Designing a nanobody against an iron-sulfur protein from Fastidiosibacteraceae

This site asks a binder to handle several kinds of chemistry at once. The target, an (Fe-S)-binding protein from Fastidiosibacteraceae, presents cysteine-rich loops in which hydrophobic side chains sit beside backbone groups and charges of both signs. A nanobody has to cover the greasy parts while finding partners for the polar ones. Every structure and binding outcome here is computed, not measured.

Target sequence: MVRIKLNDQIITIDTNKLTILECLEQQGIAANFQCRDGVCGTCRCQLISGEVQYTKEPLAFIKEDEVLICIAKTPL

Starting nanobody: QVQLQESGGGLVQAGGSLRLSCVASGRISGNYVFVWFRQAPGKERKFVAAILRSRTRYAESVKGRFTISRDNAKNTVHLQMNSLKPEDTAVYYCHSTDQDTREHYWGKGTQVTVSS

This is the structural model for those sequences.
């Protein structure tokens, strides 16, 4: 389970095989993205708590307290 | 401030090649990611290829056919497109993100049309 800050709201997510972005889309929650591939950084959110696993190595830079939601999942 | 301008689009028969260029004006650090996107009519804009310094990434649909490269002396990024297919038809956009400041920039796009 992870908590991210999106649009000044804190959202709690458990993805179960989906990326964080895919989970938000299924819930109808708008999020920023462009590439869906971890290269552009548009989907960057603040990581409030929890750990993520990336589906591929990020190309865009991320800080310790950030997450690329287009390629991040919650650990199983 | 960075401005991006694409060129090299056009009409080409299937199986042919095109080379797109994206010229960046302004000061560019070594930490800019350059990304090619494409958008077909009525479709979402999709990632094609990206480069940061010498690191590259490709969408699966273009891997082996397209090559992204960067000429730092000319502040230019190229997309060599070989073995073109009708499904590659789209407006191709150059995008860049300064990874330190998080600013991003878009070109206006260049049309690529692949006829059967």
């Amino acid at each position: 389970m992870v908590r991210i800050k999106l649009n000044d709201q804190i959202i709690t997510i458990d993805t179960n095989k989906l990326t964080i972005l895919e989970c938000l889309e299924q819930q109808g929650i708008a999020a920023n993205f462009q590439c869906r591939d971890g290269v552009c950084g548009t989907c960057r959110c603040q990581l409030i708590s929890g750990e993520v696993q990336y589906t591929k190595e990020p190309l865009a830079f991320i800080k310790e307290d950030e997450v690329l939601i287009c390629i991040a999942k919650t650990p199983l | 401030q960075v401005q991006l301008q694409e060129s090299g689009g056009g009409l080409v028969q299937a199986g042919g090649s095109l080379r797109l260029s994206c010229v960046a004006s302004g000061r560019i650090s070594g930490n800019y990611v350059f990304v090619w996107f494409r958008q077909a009519p009525g479709k979402e804009r999709k990632f094609v290829a990206a480069i940061l310094r010498s690191r590259t990434r490709y969408a699966e649909s273009v891997k082996g056919r397209f090559t992204i490269s960067r000429d730092n002396a000319k502040n230019t990024v190229h997309l060599q497109m070989n073995s073109l297919k009708p499904e590659d038809t789209a407006v191709y956009y150059c995008h860049s993100t300064d990874q330190d400041t998080r600013e991003h920039y878009w070109g206006k796009g260049t049309q690529v049309t692949v006829s059967s």

Numbering is sequential along each chain, with no antibody scheme. The binder's framework residues Phe37, Phe47 and Trp106 rest on the target loop running from Gln34 to Val39. CDR1 and CDR2 reach target Val39, Leu59 and Phe61, while CDR3 extends to Arg44 and Glu66. This design is the initial running best, and each mutant is built from and compared with the running best of the moment.

The first mutant is L52A/R55A/D100P/R102L. Binder Leu52 and Arg55 lie against target Leu59, Leu52 also meets Phe61, Asp100 grazes Phe61, and Arg102 forms a salt bridge with Glu66. Computed for this mutant: weaker binding to the target. The alanines largely withdraw, Pro100 holds no contact, and Leu102 touches only target Arg44. Lost hydrophobic cover and the missing Glu66 partner may both contribute.

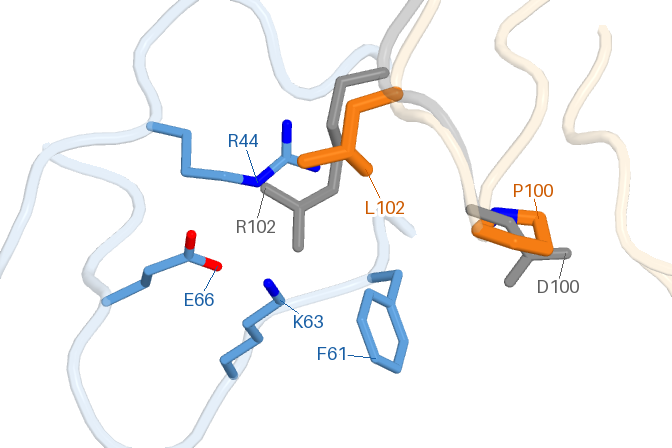
R102L and D100P near target Arg44, Phe61 and Glu66, with old side chains gray, new ones orange and target residues blue. The close-ups each come from a single predicted structure, whose polar contacts are dashed; a bond that most other predictions lack is treated as absent in the text.

In R57N/T97S/R102T, binder Arg57 starts with a salt bridge to target Asp37 and hydrogen bonds to the backbone of Asp37 and Glu57. Binder Thr97 bonds to the Cys40 backbone, and Arg102 pairs with Glu66. Under these mutations, predicted affinity drops sharply. Ser97 keeps its bond, but Asn57 only touches target Val39 and Thr102 disengages. The shorter side chains seem unable to reach the target's acids.

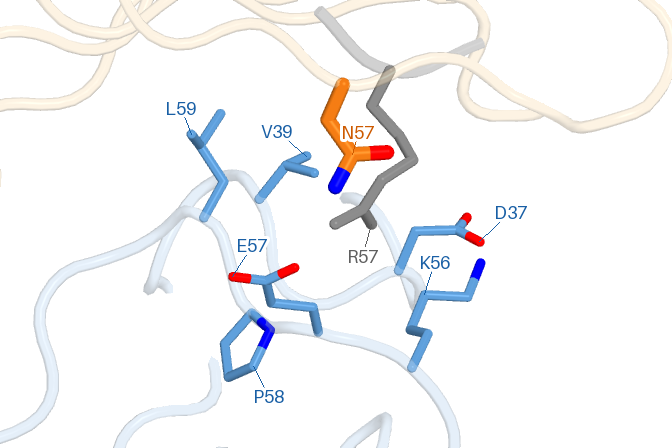
R57N near target Asp37, Val39 and Glu57.

L52F/R55K/R57G/R102K changes the binder's contacts with target Leu59, Phe61, Asp37 and Glu66. This variant is predicted to bind far worse. It has no reliable modelled placement, so new contacts cannot be read, though glycine necessarily gives up the side-chain bonds of binder Arg57.

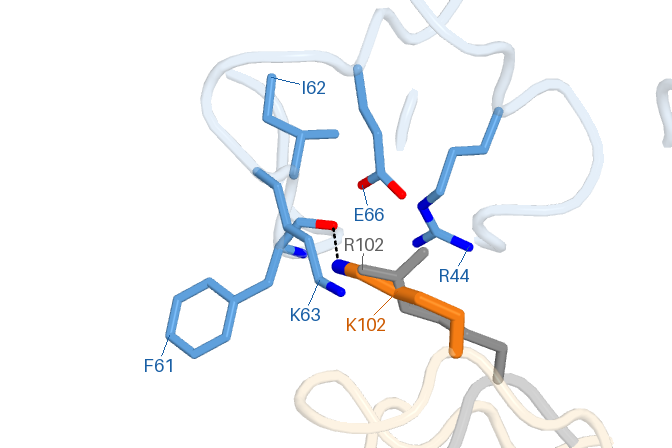
R102K near target Arg44, Lys63 and Glu66.

R55F/R57K/T97I/R102Y replaces the binder side chains that bond to target Pro58, Asp37, Cys40 and Glu66, respectively. Computed binding is much weaker, and the complex is too uncertain to interpret. Disturbing so many polar contacts together may be the cause.

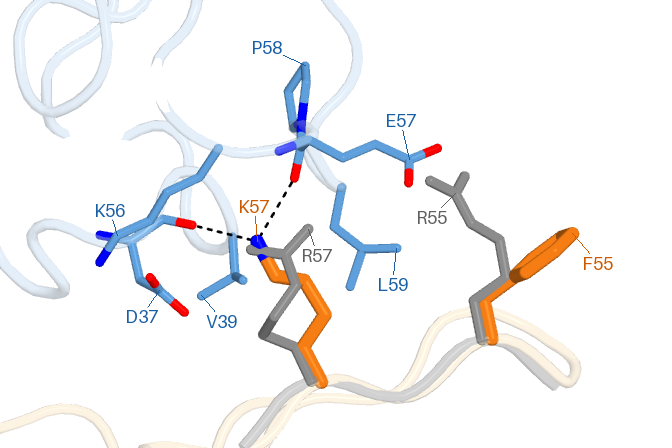
R57K and R55F near target Asp37, Glu57, Pro58 and Leu59.

A50I/R57N/Q99E/D100F alters binder Ala50, which sits against target Val39, and Gln99, which bonds to Arg44 and the Phe61 backbone. It also changes binder Arg57, the salt-bridge partner of target Asp37, and Asp100, which grazes Phe61. Predicted affinity falls steeply, with no dependable arrangement of the chains. Isoleucine may crowd a space that suits alanine.

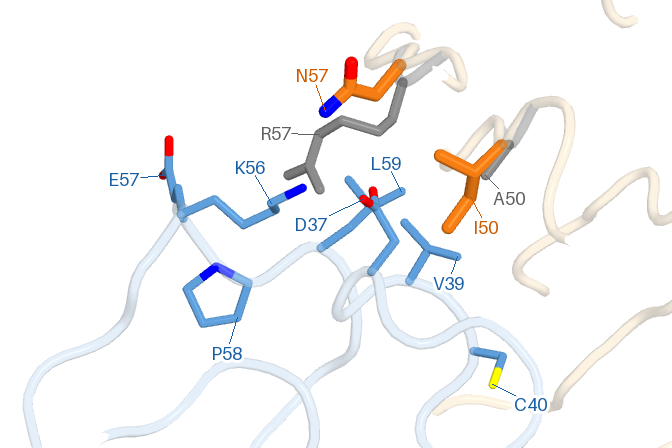
R57N and A50I, overlaid on the earlier pose, near target Asp37, Val39 and Glu57.

In V35L/A50K/Q99L, binder Val35 and Ala50 both start against target Val39, and Gln99 against Arg44, Ala60 and Phe61. The variant is expected to bind far worse and finds no settled position. Larger side chains around Val39 could clash, and leucine cannot make glutamine's hydrogen bonds.

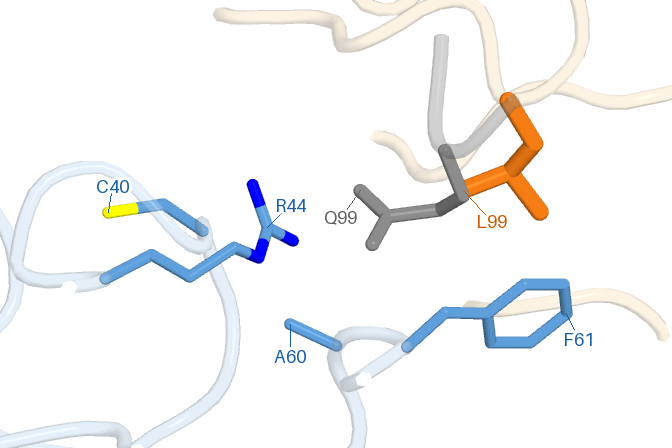
Q99L, overlaid on the earlier pose, near target Arg44, Ala60 and Phe61.

V33Y/A50F/Q99I/R102K changes binder Val33, which just brushes target Val39 and Leu59, along with the contacts to Val39, Phe61 and Glu66 at the other positions. Computed for this set: much weaker binding. No trustworthy complex emerges, and crowding of target Val39 by the new rings is one possible reason.

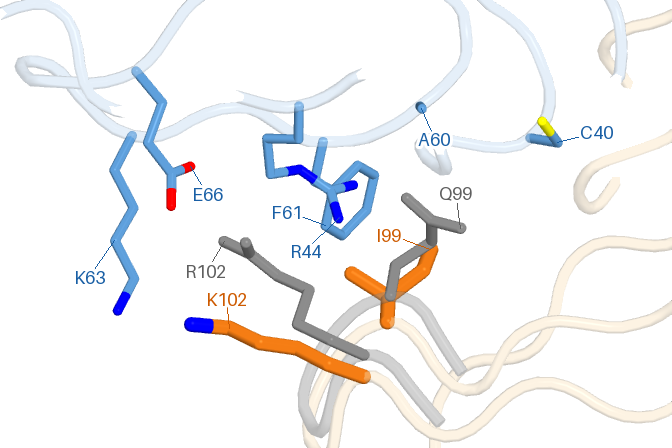
R102K and Q99I, overlaid on the earlier pose, near target Arg44, Phe61 and Glu66.

V33T/L52G/Q99I alters binder residues lining the target stretch from Leu59 to Phe61: Val33 loosely, Leu52 by packing and Gln99 also by hydrogen bonding. Modelled affinity goes down a long way. Thr33 stays peripheral, Gly52 loses touch, and Ile99 meets target Phe61 without any hydrogen bond. Binder Arg57 and Arg102 remain, so they are apparently not enough when this stretch is poorly covered.

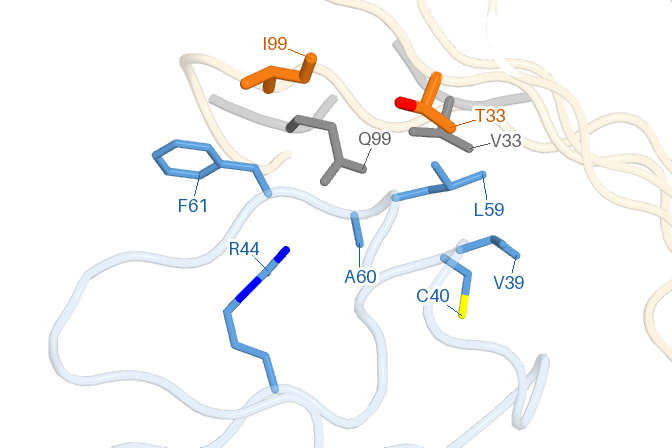
Q99I and V33T near target Val39, Arg44, Leu59 and Phe61.

V33K/R57K/R102I changes the binder's light contact with target Val39 and Leu59 and its arginines paired with Asp37 and Glu66. This variant is predicted to bind much worse, and its placement is unresolved. Binder Lys33 would bring a charge to a hydrophobic patch, while Ile102 offers the target's acid no partner.

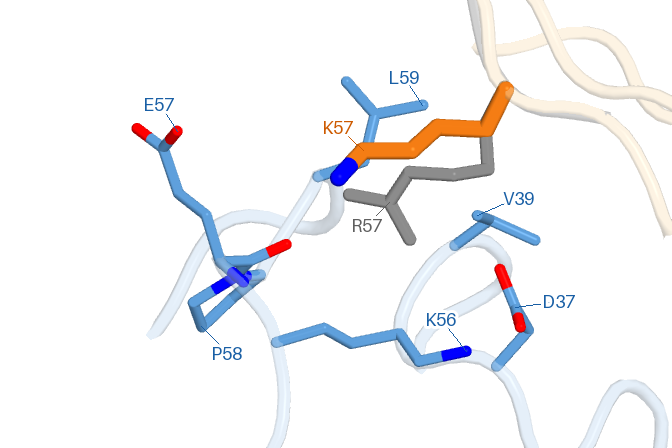
R57K, overlaid on the earlier pose, near target Asp37, Val39 and Glu57.

V33L/R55Y/R57E/R102D alters the same binder positions plus Arg55, which bonds to the backbone of target Pro58. Computed binding is far weaker, without a credible pose. Acids now replace the partners of target Asp37 and Glu66, making repulsion a likely factor.

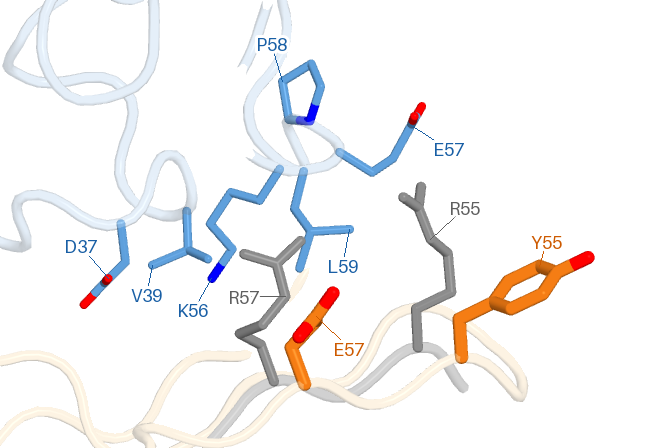
R57E and R55Y near target Asp37, Glu57, Pro58 and Leu59.

In L52V/Q99T/R102Y, binder Leu52 and Gln99 start on target Phe61. Binder Arg102 pairs with target Glu66 but also lies close to the positive Arg44 and Lys63. Predicted affinity holds about steady. Val52 retains only target Leu59, and Thr99 touches Phe61 without hydrogen bonds. Tyr102 lies against target Arg44 and Phe61 and hydrogen bonds to Glu66, which may offset those losses. The starting design remains the running best, with no mutation carried forward.

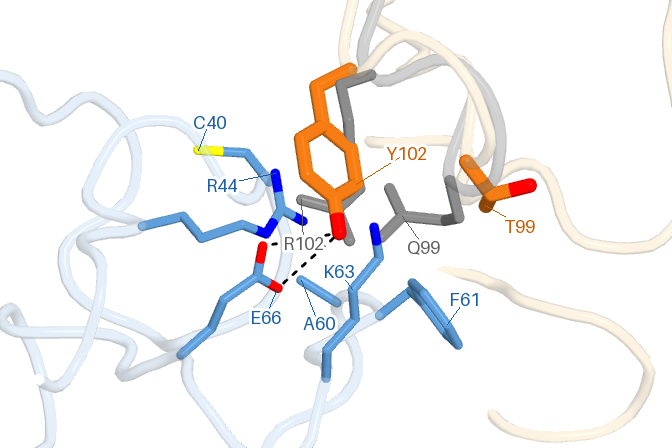
R102Y and Q99T near target Arg44, Phe61 and Glu66.

V33I/D100Y/R102Y changes binder Val33 and Asp100, both at the fringe of the target's hydrophobic patch, and the Glu66 partner Arg102. This variant is predicted to bind better and becomes the running best. Ile33 reaches target Leu59 and Ala60, Tyr100 has no stable contact, and Tyr102 rests on Arg44 while bonding to Glu66. Added packing and relief of charge repulsion plausibly outweigh some lost contact with target Phe61 and the broken bond from binder Gln99 to Arg44.

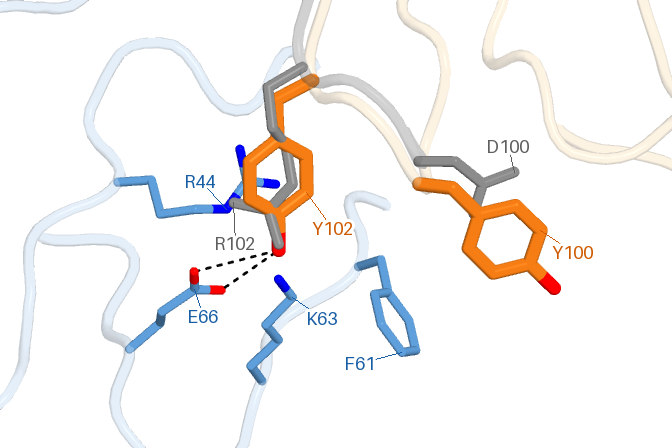
R102Y and D100Y near target Arg44, Phe61 and Glu66.

I33V/R57K/Y102I alters the binder's packing on target Leu59 and Ala60, its salt bridge to Asp37 and its hydrogen bond to Glu66. Computed for this mutant: weaker binding. Val33 shifts to target Cys40, and Ile102 only skims Gly41 and Arg44. Lys57 keeps the backbone bonds but loses the salt bridge, suggesting that a positive charge alone does not reproduce arginine's geometry. Any of these losses could matter, and the running best stands.

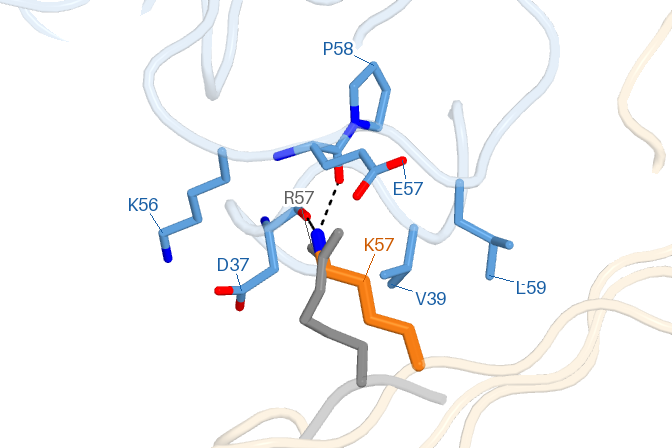
R57K near target Asp37, Val39, Glu57 and Leu59.

In L52F/T97V/H104R, binder Leu52 starts on target Leu59, Thr97 bonds to the Cys40 backbone, and His104 hardly reaches Cys40 and Thr42. Predicted affinity goes up, and these mutations join the running best. Phe52 covers both target Leu59 and Phe61, and binder Tyr100 now meets Phe61 too. Val97 gives up its bond, but Arg104 bonds to the target's Cys40 backbone and Thr42. Arginine's reach and the extra aromatic packing seem to compensate for placing a positive charge near target Arg44.

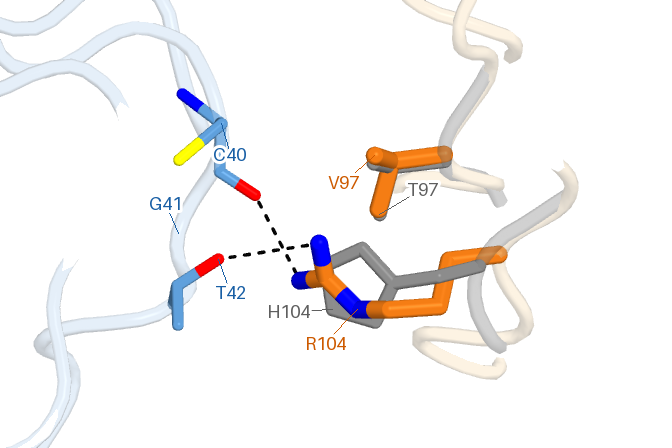
H104R and T97V near target Cys40, Gly41 and Thr42.

I28T/G30S/F52W/R55S changes binder Ile28 and Gly30, which make no lasting contact, Phe52 on target Leu59 and Phe61, and Arg55 on Leu59. The variant is expected to bind better and becomes the running best. Trp52 settles on target Phe61, Ser55 mostly leaves Leu59, and binder Arg57 and Gln99 pick up contacts with Leu59. The larger ring may suit Phe61, but the credit cannot be separated. Thr28 and Ser30 stay clear of the target, so contacts do not explain any part they play.

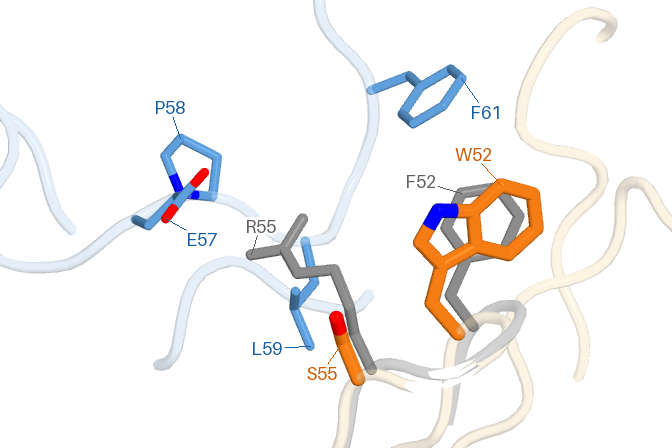
F52W and R55S near target Pro58, Leu59 and Phe61.

A50P/Y100P/Y102N replaces binder Ala50 on target Val39, Tyr100 on Phe61, and Tyr102 across Arg44, Lys63 and Glu66. Computed binding is much weaker, with no convincing complex. The prolines may distort the binder's backbone, and asparagine lacks tyrosine's reach and flat surface.

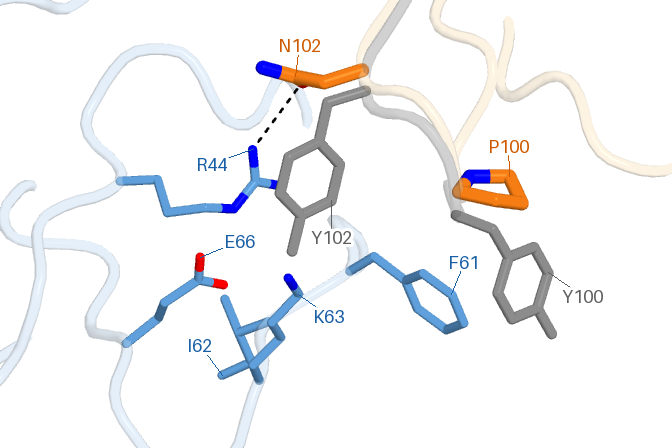
Y102N and Y100P near target Arg44, Phe61, Lys63 and Glu66.

I33L/A50S/R57K changes binder residues that all touch target Val39, with Ile33 and Arg57 also on Leu59 and Arg57 paired with Asp37. Predicted affinity drops steeply, and the pose is again uncertain. That such conservative substitutions cost so much together suggests a tight fit around Val39. None is kept.

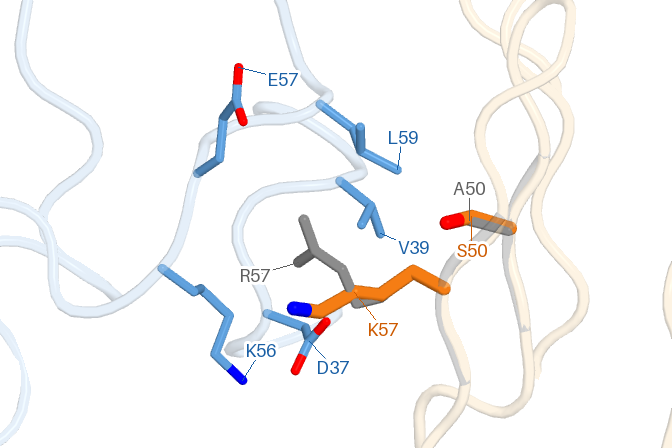
R57K and A50S, overlaid on the earlier pose, near target Asp37, Val39 and Leu59.

The best design overall carries I28T/G30S/V33I/L52W/R55S/T97V/D100Y/R102Y/H104R. It is predicted to bind far better than the start, with a confidently modelled interface.

Final nanobody: QVQLQESGGGLVQAGGSLRLSCVASGRTSSNYIFVWFRQAPGKERKFVAAIWRSSTRYAESVKGRFTISRDNAKNTVHLQMNSLKPEDTAVYYCHSVDQYTYERYWGKGTQVTVSS

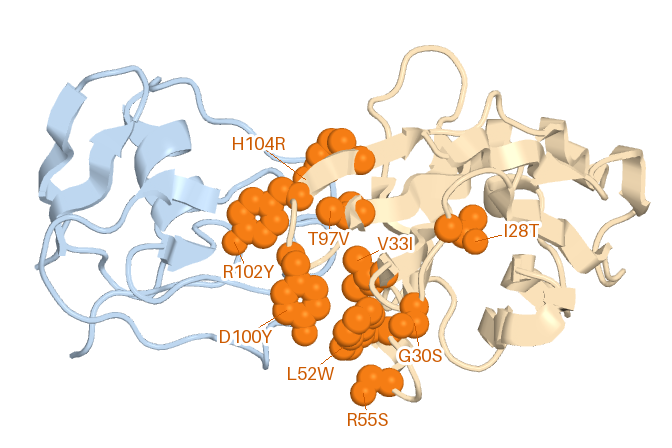
The final complex, with the target pale blue, the binder pale orange and the changed side chains as orange spheres.

Since every mutant combines mutations, the preferences at single positions are inferences. The predictions favor a close hydrophobic fit around target Val39, supplied by binder Ile33, Val35, Phe47 and a small Ala50, with Phe37 on the neighboring cysteines. They favor keeping binder Arg57 for target Asp37 and the nearby backbone. Every mutant that replaces Ala50 or Arg57 is predicted to bind worse, even with serine or lysine.

Target Phe61 appears to want aromatic neighbors, here binder Trp52 and Tyr100, with Gln99 bonding to the adjacent backbone. At binder position 102, the predictions favor tyrosine, which can satisfy target Glu66 without bringing a positive charge to Arg44 and Lys63. Arginine at binder position 104 serves target Cys40 and Thr42, and in that setting binder positions 55 and 97 can do without their original hydrogen bonds. The predictions argue against bulk at binder position 50, alanine or glycine at 52, acids facing target Asp37 or Glu66, and prolines at the contact positions tried.